Shaping an antibody against a restriction endonuclease

The surface this antibody covers is a patchwork of loops and helices, with the start of the target's chain lying beside them. The target is a restriction endonuclease, or possibly one domain of it, from an unclassified member of the Eubacteriales.

Target sequence: MDGREFERFCAMLLQKNGFTKVQLTQASGDQGVDILAEKGGVQYAIQCKCYSSDLGNTPVQEVNAGRMIYGRHVGVVMTNRYFTRGAKEAAAQTNVLLWDRDTMKDFMRNI

Starting antibody Fv: VH: EVQLQQSGAELVRPGALVKLSCKASGFSLTDYGMHWVKQRPEQGLELIGWIDSEFGPPIYDPKFQDKASITADTSSNTAYLQLSSLTSEDTAVYYCARAYNNSLDYWGQGTTLTVSS VL: DIKMTQSPSSMSASLGESVTITCKASRDLGKDISWYQQKPWKSPKTLIYYADRKQDGVPSRFSGSGSGQDYSLTISSLESDDTATYYCLQDQDYIGTFGSGTKLELK

This is the structural model for those sequences.
Amino acid sequence: MDGREFERFCAMLLQKNGFTKVQLTQASGDQGVDILAEKGGVQYAIQCKCYSSDLGNTPVQEVNAGRMIYGRHVGVVMTNRYFTRGAKEAAAQTNVLLWDRDTMKDFMRNI
Amino acid sequence: EVQLQQSGAELVRPGALVKLSCKASGFSLTDYGMHWVKQRPEQGLELIGWIDSEFGPPIYDPKFQDKASITADTSSNTAYLQLSSLTSEDTAVYYCARAYNNSLDYWGQGTTLTVSS
Amino acid sequence: DIKMTQSPSSMSASLGESVTITCKASRDLGKDISWYQQKPWKSPKTLIYYADRKQDGVPSRFSGSGSGQDYSLTISSLESDDTATYYCLQDQDYIGTFGSGTKLELK
Repeated sequence: MDGREFERFCAMLLQKNGFTKVQLTQASGDQGVDILAEKGGVQYAIQCKCYSSDLGNTPVQEVNAGRMIYGRHVGVVMTNRYFTRGAKEAAAQTNVLLWDRDTMKDFMRNI
Repeated sequence: EVQLQQSGAELVRPGALVKLSCKASGFSLTDYGMHWVKQRPEQGLELIGWIDSEFGPPIYDPKFQDKASITADTSSNTAYLQLSSLTSEDTAVYYCARAYNNSLDYWGQGTTLTVSS
Repeated sequence: DIKMTQSPSSMSASLGESVTITCKASRDLGKDISWYQQKPWKSPKTLIYYADRKQDGVPSRFSGSGSGQDYSLTISSLESDDTATYYCLQDQDYIGTFGSGTKLELK
């Protein structure tokens, strides 16, 4: 699975979980946003990371900046792994949600 | 205690197929990624690929995509590396390594593969 | 695809000296880099993770530093046991890349 395949997989999971207007961005490395989506009137900017290690605060900072550029209500980092304490602390200071391995597994129950 | 126990040395002929194993103890493959690393004699380390057993398929370095097949069996807590169409270029030591904390924190002892006619 | 440039390829140094090994990446790694020591006939051993954090049991004379594209491993007060090959590994991309290695020999 490469990075684009993981992003497409995440987009499919969102569609199966009631998200609408799910759209892959073409931005690469400059905006920190891979997917745009909506649910319940909330507009999301989402970064997808398929890593072998737990995620630190860098993806949180990137998606928060990208969220503001795309004019979205909430930023999200989706990953197959978990988040470090530093990442959780960074997210608590921003409008960024952390969707870790357990959250992804919950989404996968609908496919 | 975390341990990665790899299968024994292999002596095989060119064109053959081999499957190397890496049994994990002290942790579950459902929680950690497993990498495979190649080291030819007197050469550096090359990452072959890695697998997340819960989020397959595996991820490969492009130069190994037609050579290697990585799998994991969570019921036996064992990862596998299969190498096909063997040539002398495949003669190497192969390591498995667990990913944690932004690094490969535990390594197997290595399996020596010799491809000889 | 991230390119890693590790230097030097080899070096000799005396006991008690300090040496620095560098890895330069083709793009910002966000500190997703680790350092390994491999002694002859042995498996690699983790020294440093997340650029500057020491793995448990690693002597204080080993330190990592850097940010962005430029990272270093410094070994202070060299001991004979430090004869080994050292590697960096980036893990920012979907597939990681090792540096080419630095052979360190003590005179």

All structures and changes in binding described here are computed predictions, and none has been confirmed by measurement. Antibody residues are marked VH or VL and numbered sequentially along each chain, and unmarked residues belong to the target. Each step makes one or more replacements in the template, the best design so far. The starting antibody has no reliably predicted position on the target.

What do VH Gly33Val in CDR-H1 and VL Tyr94Glu in CDR-L3 do together? The antibody is predicted to bind more tightly, and this design becomes the template. It now has a defined position, with VH Val33 resting against the target's Ser52 and VL Glu94 grazing Gly3. Valine offers a compact surface where glycine has no side chain, though either replacement could be responsible.

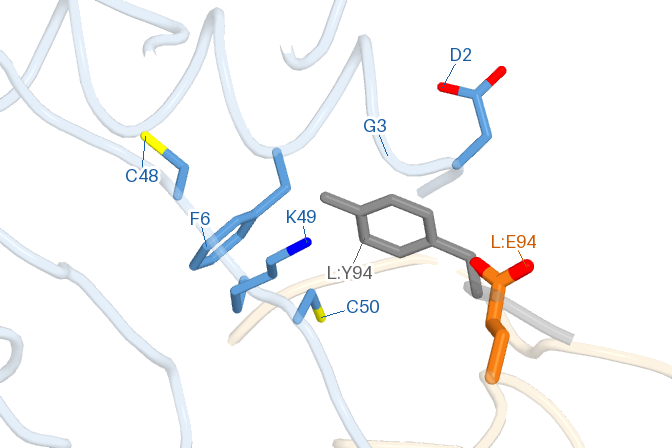
VL Tyr94Glu near Asp2, Gly3 and Cys50, with the old side chain gray, the new one orange and target residues blue. Each close-up shows one of several predicted models, with close polar atoms joined by dashes; the text goes by what most predictions agree on, which may be fewer bonds.

How does the template take VH Val33His with VH Trp50Asp in CDR-H2? It is predicted to bind far more weakly. In the template, VH Val33 lies on Ser52 and VH Trp50 spreads across Cys50, Tyr51 and Ser52, whereas the variant cannot be placed reliably. A small, charged aspartate probably cannot stand in for the broad ring, and histidine may crowd the same loop.

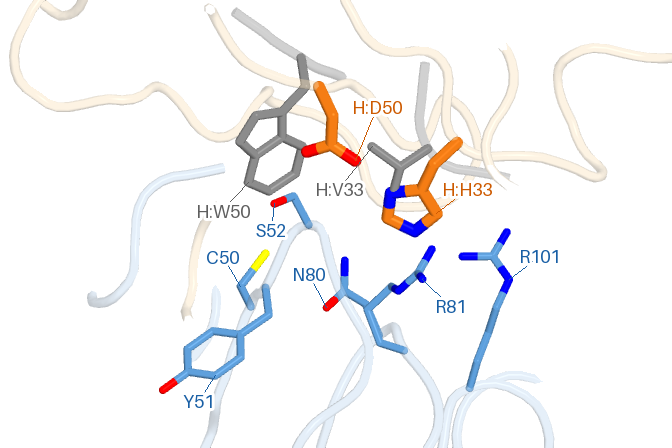
VH Val33His and VH Trp50Asp beside the target's Cys50, Tyr51 and Ser52.

What about VH Gly56Ser alone, in CDR-H2? This variant is predicted to bind more weakly. The glycine has no lasting contact, and serine only brushes Cys50, while VH Asn102 loses its hydrogen bond to the Asp54 backbone. Glycine can adopt backbone angles that other residues resist, so the loop may need it for its shape.

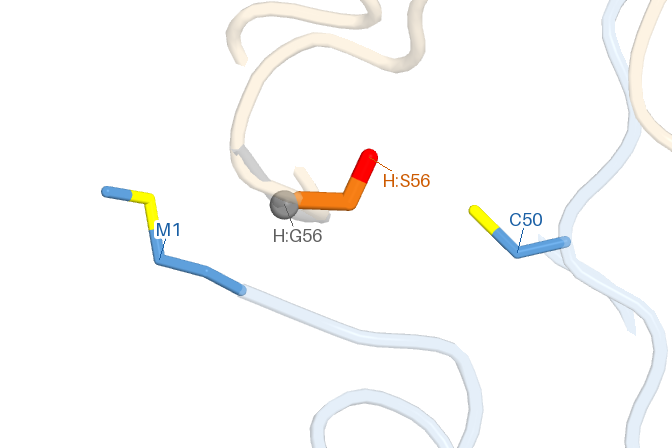
VH Gly56Ser with the target's Met1 and Cys50.

And if VH Gly56Ala comes with its neighbor, VH Phe55Tyr? The pair is predicted to bind much more weakly, with no dependable placement. The template's VH Phe55 nestles among Phe6, Phe9, Asn80, Arg101, Met104 and Met108. Tyrosine's hydroxyl may be unwelcome in that largely oily pocket, but losing the glycine could also explain the result.

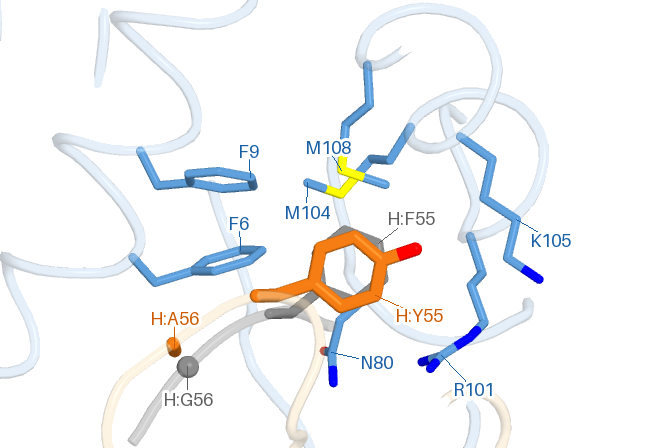
VH Phe55Tyr and VH Gly56Ala near the target's Phe6, Phe9, Met104 and Met108.

How do VH Phe55Leu and VH Gly56Asp fare at the same positions? Again the design is predicted to bind far more weakly, and it finds no settled position. Leucine is oily but would fill less of the pocket, while aspartate adds charge and restricts the backbone. Since the glycine goes here too, the phenylalanine's own contribution remains uncertain.

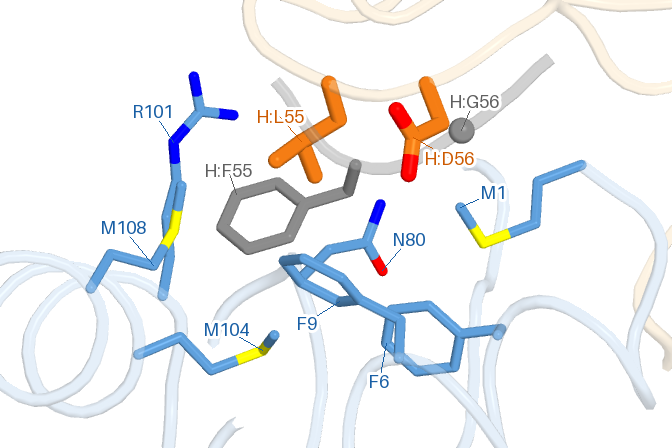
VH Phe55Leu and VH Gly56Asp near the target's Met1, Phe6, Arg101 and Met104.

What follows from VH Val33Thr and, in CDR-L2, VL Tyr50Trp? Binding is predicted to stay about the same, so the template stands. Threonine, shaped like valine, still sits on Ser52 and adds a hydrogen bond to its backbone. Tryptophan leans on Thr84, which tyrosine only skims, and the VL Gln92 backbone bonds to Tyr51. These gains may be offset as VH Asp31 loses its salt bridge to Lys105 and VH Phe55 leaves Phe6.

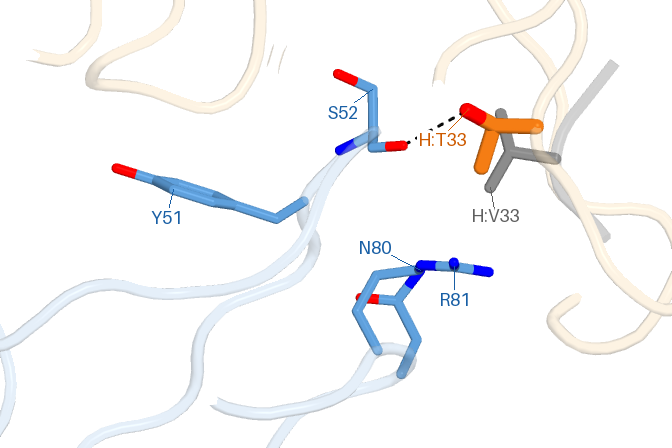
VH Val33Thr beside the target's Tyr51, Ser52, Asn80 and Arg81.

What happens with VH Thr30Ala and Trp50Phe plus VL Tyr50Arg and Asp91Asn? The combination is predicted to bind more weakly. VH Phe50 keeps tryptophan's partners with a smaller ring, VL Asn91 still hydrogen bonds to Ser52 and Ser53, and VL Arg50 grazes Asp54 instead of Thr84. VH His35 gains a bond to Ser52. However, the backbone at VH 30 now bonds to Arg101 without Lys105, and VH Asp31 also lets go of that lysine, which may contribute to the decline.

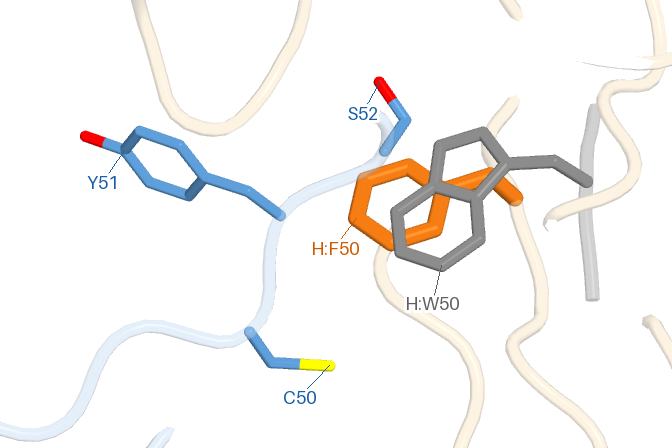
VH Trp50Phe against the target's Cys50, Tyr51 and Ser52.

Where do VH Pro58Ile, Asn101Glu and Asn102Thr lead, along with VL Asp93Ser? They give a design predicted to bind more tightly, and all four enter the template. VH Ile58 pairs its backbone with that of Met1, which proline only grazes, plausibly because proline has no amide hydrogen to donate. In CDR-H3, VH Glu101 makes new backbone hydrogen bonds with Asp54 and Arg81, while VH Thr102 gives up asparagine's closer hold on Ser53 and Asp54. VL Ser93 brushes Tyr51, and VH Pro57 settles onto Phe6 and Cys50. No single replacement can be credited.

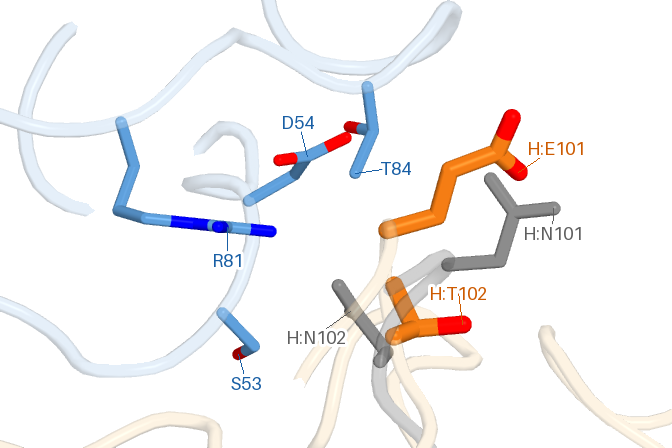
VH Asn101Glu and VH Asn102Thr near the target's Ser53, Asp54, Arg81 and Thr84.

What is the effect of VH Asp31Lys with VL Asp32Arg, Ser93Arg and Glu94Arg? The antibody is predicted to bind far more weakly and can no longer be placed with confidence. Lysine would turn the VH Asp31 salt bridge with Lys105 into a repulsion. The three arginines put long, charged side chains where the template only lightly meets the target, around Gly3 and the Cys50 to Asp54 loop, so crowding may also matter.

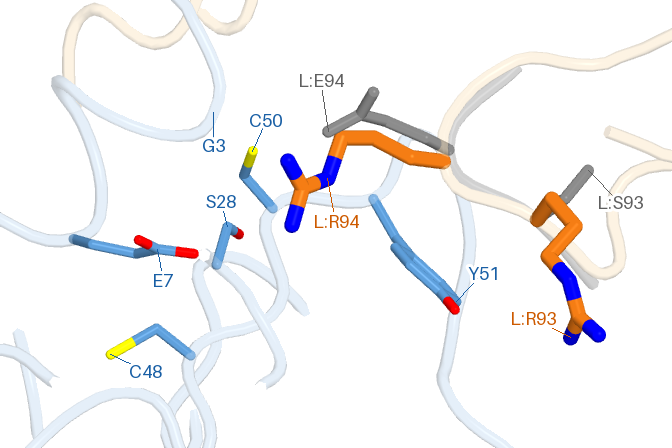
VL Ser93Arg and VL Glu94Arg near the target's Gly3, Glu7, Cys50 and Tyr51.

How about VH Trp50Gln with VH Glu101Ser? This pair is also predicted to bind much more weakly, leaving no reliable model of the complex. Glutamine lacks the flat face that tryptophan lays over Cys50, Tyr51 and Ser52, a likely cost. Serine could in principle keep glutamate's backbone bonds to Asp54 and Arg81, so its part is unclear.

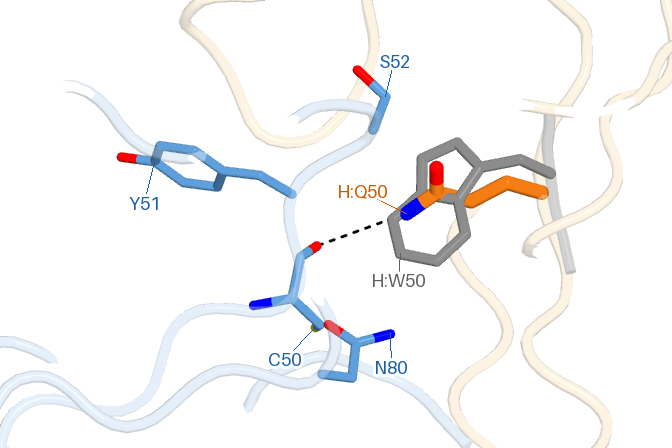
VH Trp50Gln beside the target's Cys50, Tyr51, Ser52 and Asn80.

What if VH Ile58Pro restores the original residue, alongside VH Glu101Gln? The result is predicted to bind more weakly. Proline loses the backbone bond to Met1, and glutamine keeps the bond to Asp54 but not to Arg81. VH Pro57 also slips off Phe6 and Cys50, and VH Phe55 off Lys105. This fits the idea that backbone pairing at VH 58 helps seat CDR-H2, although the glutamine may share the blame.

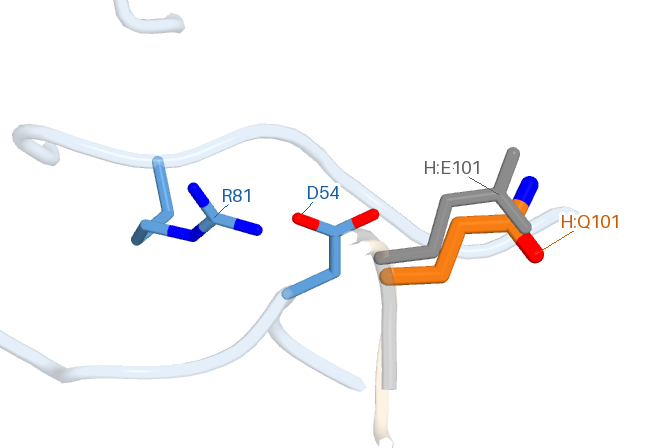
VH Glu101Gln with the target's Asp54 and Arg81.

What comes of VH Gly56Tyr with VL Tyr50Arg, Asp91His and Glu94Thr? The design is predicted to bind far more weakly, and its position becomes uncertain. In the current template, VH Gly56 pairs with the Met1 backbone, VL Tyr50 rests on Thr84, VL Asp91 hydrogen bonds to Ser53, and VL Glu94 skims Gly3, Cys50 and Tyr51. All of these are disturbed at once, but the result agrees with the earlier losses on replacing the glycine.

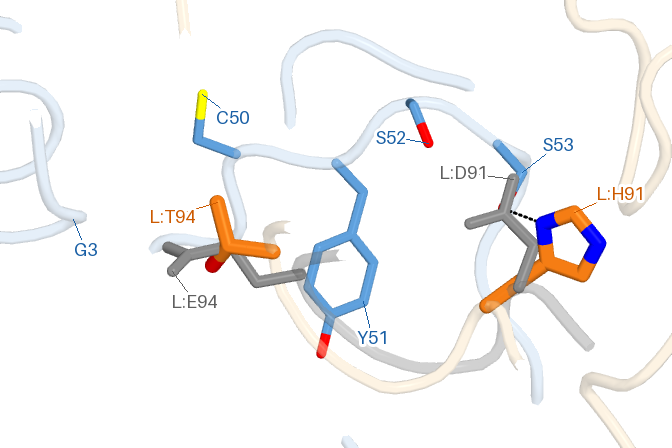
VL Asp91His and VL Glu94Thr near the target's Gly3, Tyr51, Ser52 and Ser53.

What does VH Pro57Ile do on its own? It is predicted to bind more tightly and is carried into the template. Isoleucine keeps proline's contacts with Met1, Phe6 and Cys50 and reaches Asn80 too, probably filling this mostly nonpolar hollow better. Elsewhere, VH Glu54 meets Arg101 and VL Gln92 bonds to the backbones of Asp54 and Gly56. The gain comes despite lost contacts with Lys105, Phe9 and Arg81.

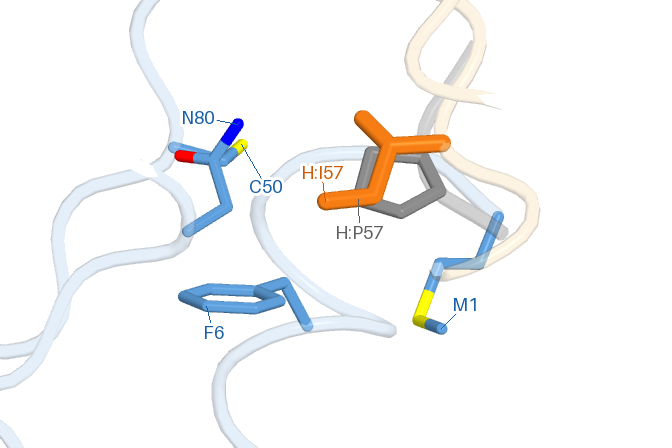
VH Pro57Ile among the target's Met1, Phe6, Cys50 and Asn80.

How does VH Ile57Tyr fare, together with VL Ser93Leu? The variant is predicted to bind far more weakly. Tyrosine still touches Met1, Phe6 and Cys50 but misses Asn80, and both VH Gly56 and VH Ile58 lose their backbone bonds to Met1. VL Leu93 only brushes Tyr51, as serine does, so the likelier cause is a bulky ring prying CDR-H2 away from the target.

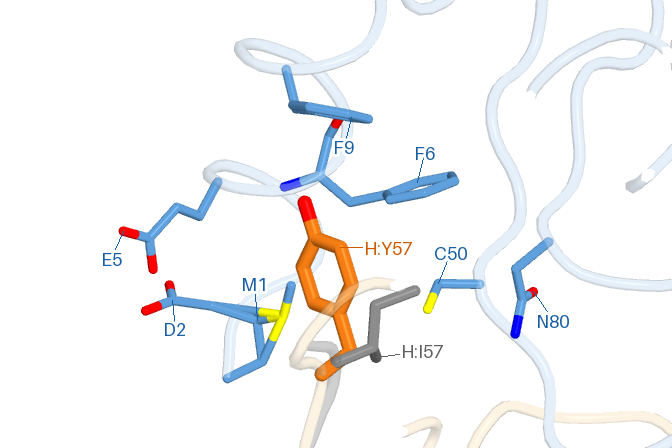
VH Ile57Tyr near the target's Met1, Phe6, Phe9, Cys50 and Asn80.

And VH Ile57Asp with VL Ser93Asn? These too are predicted to bind much more weakly, with no trustworthy placement. Aspartate would bury a charge where isoleucine lies against Met1, Phe6 and Cys50, which is usually costly. The asparagine replaces only a glancing contact with Tyr51 and seems the lesser suspect.

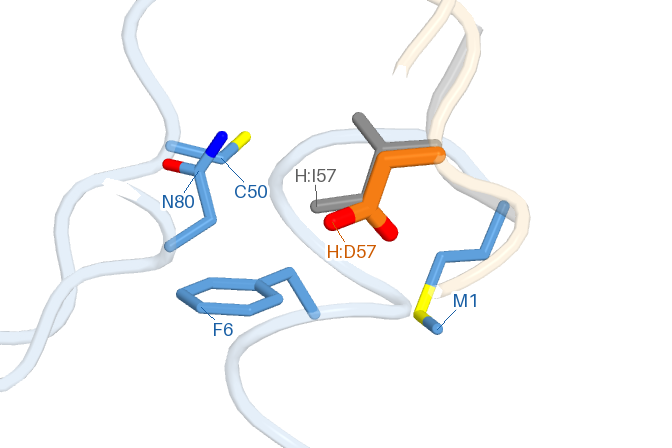
VH Ile57Asp, laid onto the earlier design's pose, with the target's Met1, Phe6, Cys50 and Asn80.

What about VH Ile57Leu by itself? It is predicted to bind about as tightly as the template, which keeps isoleucine. Leucine meets the same partners, Met1, Phe6, Cys50 and Asn80. The hollow appears to care about size and nonpolar character more than about where the side chain branches.

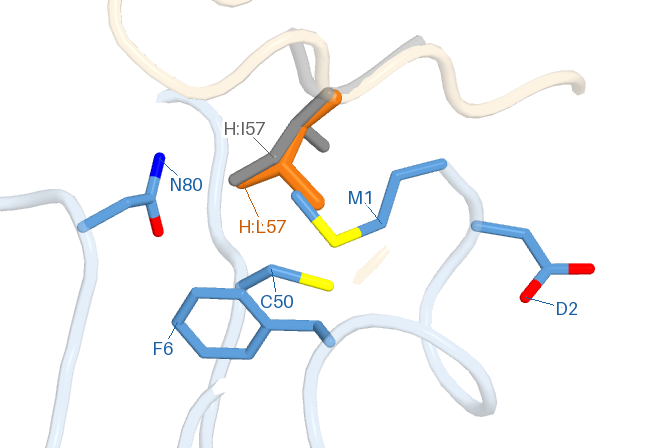
VH Ile57Leu among the target's Met1, Phe6, Cys50 and Asn80.

What changes with VH Ala99Met in CDR-H3 and VL Asp32His in CDR-L1? The design is predicted to bind more tightly and becomes the template. Alanine only grazes Ser52 and Arg81, while the longer methionine lies against Ser53. Histidine turns aspartate's light touch into packing against Leu55 and a hydrogen bond to the Gly56 backbone. Both seem to close gaps along the same target loop, although hydrogen bonds from VH His35 to Ser52 and VL Gln92 to Asp54 are lost.

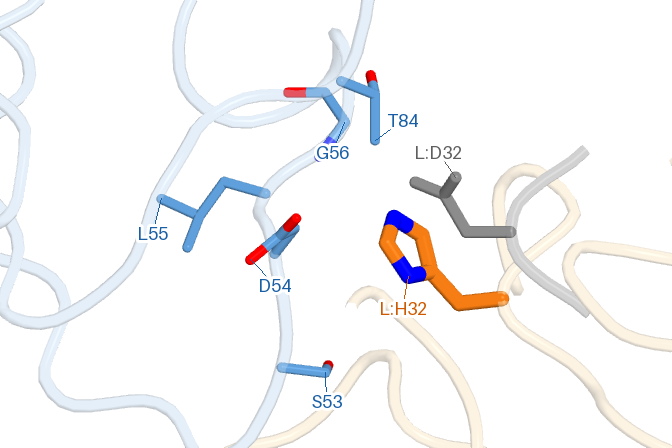
VL Asp32His near the target's Asp54, Leu55, Gly56 and Thr84.

How does the template respond to VL Tyr50Phe and VL Gly96Pro? It is predicted to bind more tightly, and both are kept. Their own contacts explain little, as phenylalanine touches Thr84 more lightly than tyrosine and proline just reaches Ser52. Nearby, though, VH His35 regains its bond to Ser52 and joins VH Met99 in packing against it. Proline may stiffen CDR-L3 and help arrange these neighbors.

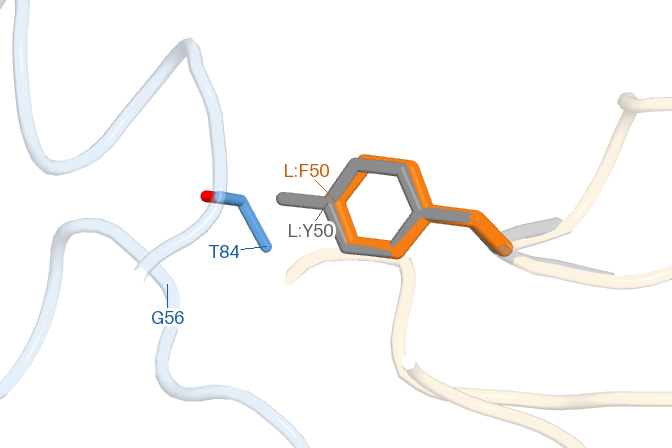
VL Tyr50Phe with the target's Gly56 and Thr84.

This is the best design overall, predicted to bind far more tightly than the start and with a confidently modelled interface: VH: EVQLQQSGAELVRPGALVKLSCKASGFSLTDYVMHWVKQRPEQGLELIGWIDSEFGIIIYDPKFQDKASITADTSSNTAYLQLSSLTSEDTAVYYCARMYETSLDYWGQGTTLTVSS VL: DIKMTQSPSSMSASLGESVTITCKASRDLGKHISWYQQKPWKSPKTLIYFADRKQDGVPSRFSGSGSGQDYSLTISSLESDDTATYYCLQDQSEIPTFGSGTKLELK

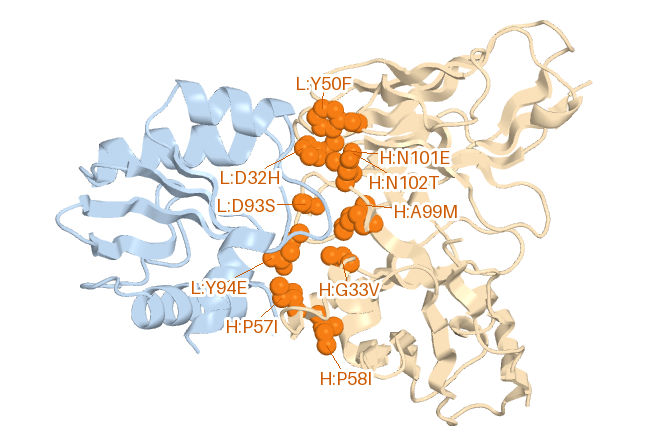
The whole final complex, with the target pale blue, the antibody pale orange and side chains that differ from the start as orange spheres.

So what does this target want? The predictions favor a CDR-H2 that fills its nonpolar hollows: isoleucine or leucine at VH 57 against Met1, Phe6 and Cys50, and phenylalanine at VH 55 beside Met104 and Met108. They favor glycine at VH 56 and a non-proline residue such as isoleucine at VH 58, both pairing with the Met1 backbone. VH Asp52, never varied, adds a salt bridge to Arg101.

Along the target's Cys50 to Gly56 loop, the favored pattern is close packing supported by hydrogen bonds. Tryptophan at VH 50, compact valine or perhaps threonine at VH 33, and methionine at VH 99 supply the packing, with proline at VL 96 alongside. VH His35, VL Asp91, VL His32 and the VH Glu101 backbone supply the bonds.

The predictions argue against replacing VH Gly56, putting a bulky ring or a charge at VH 57, swapping VH Trp50 for a polar residue, or loading the contact loops with positive charge. Apart from the first, these warnings rest on combined replacements, so they are less certain for any one position.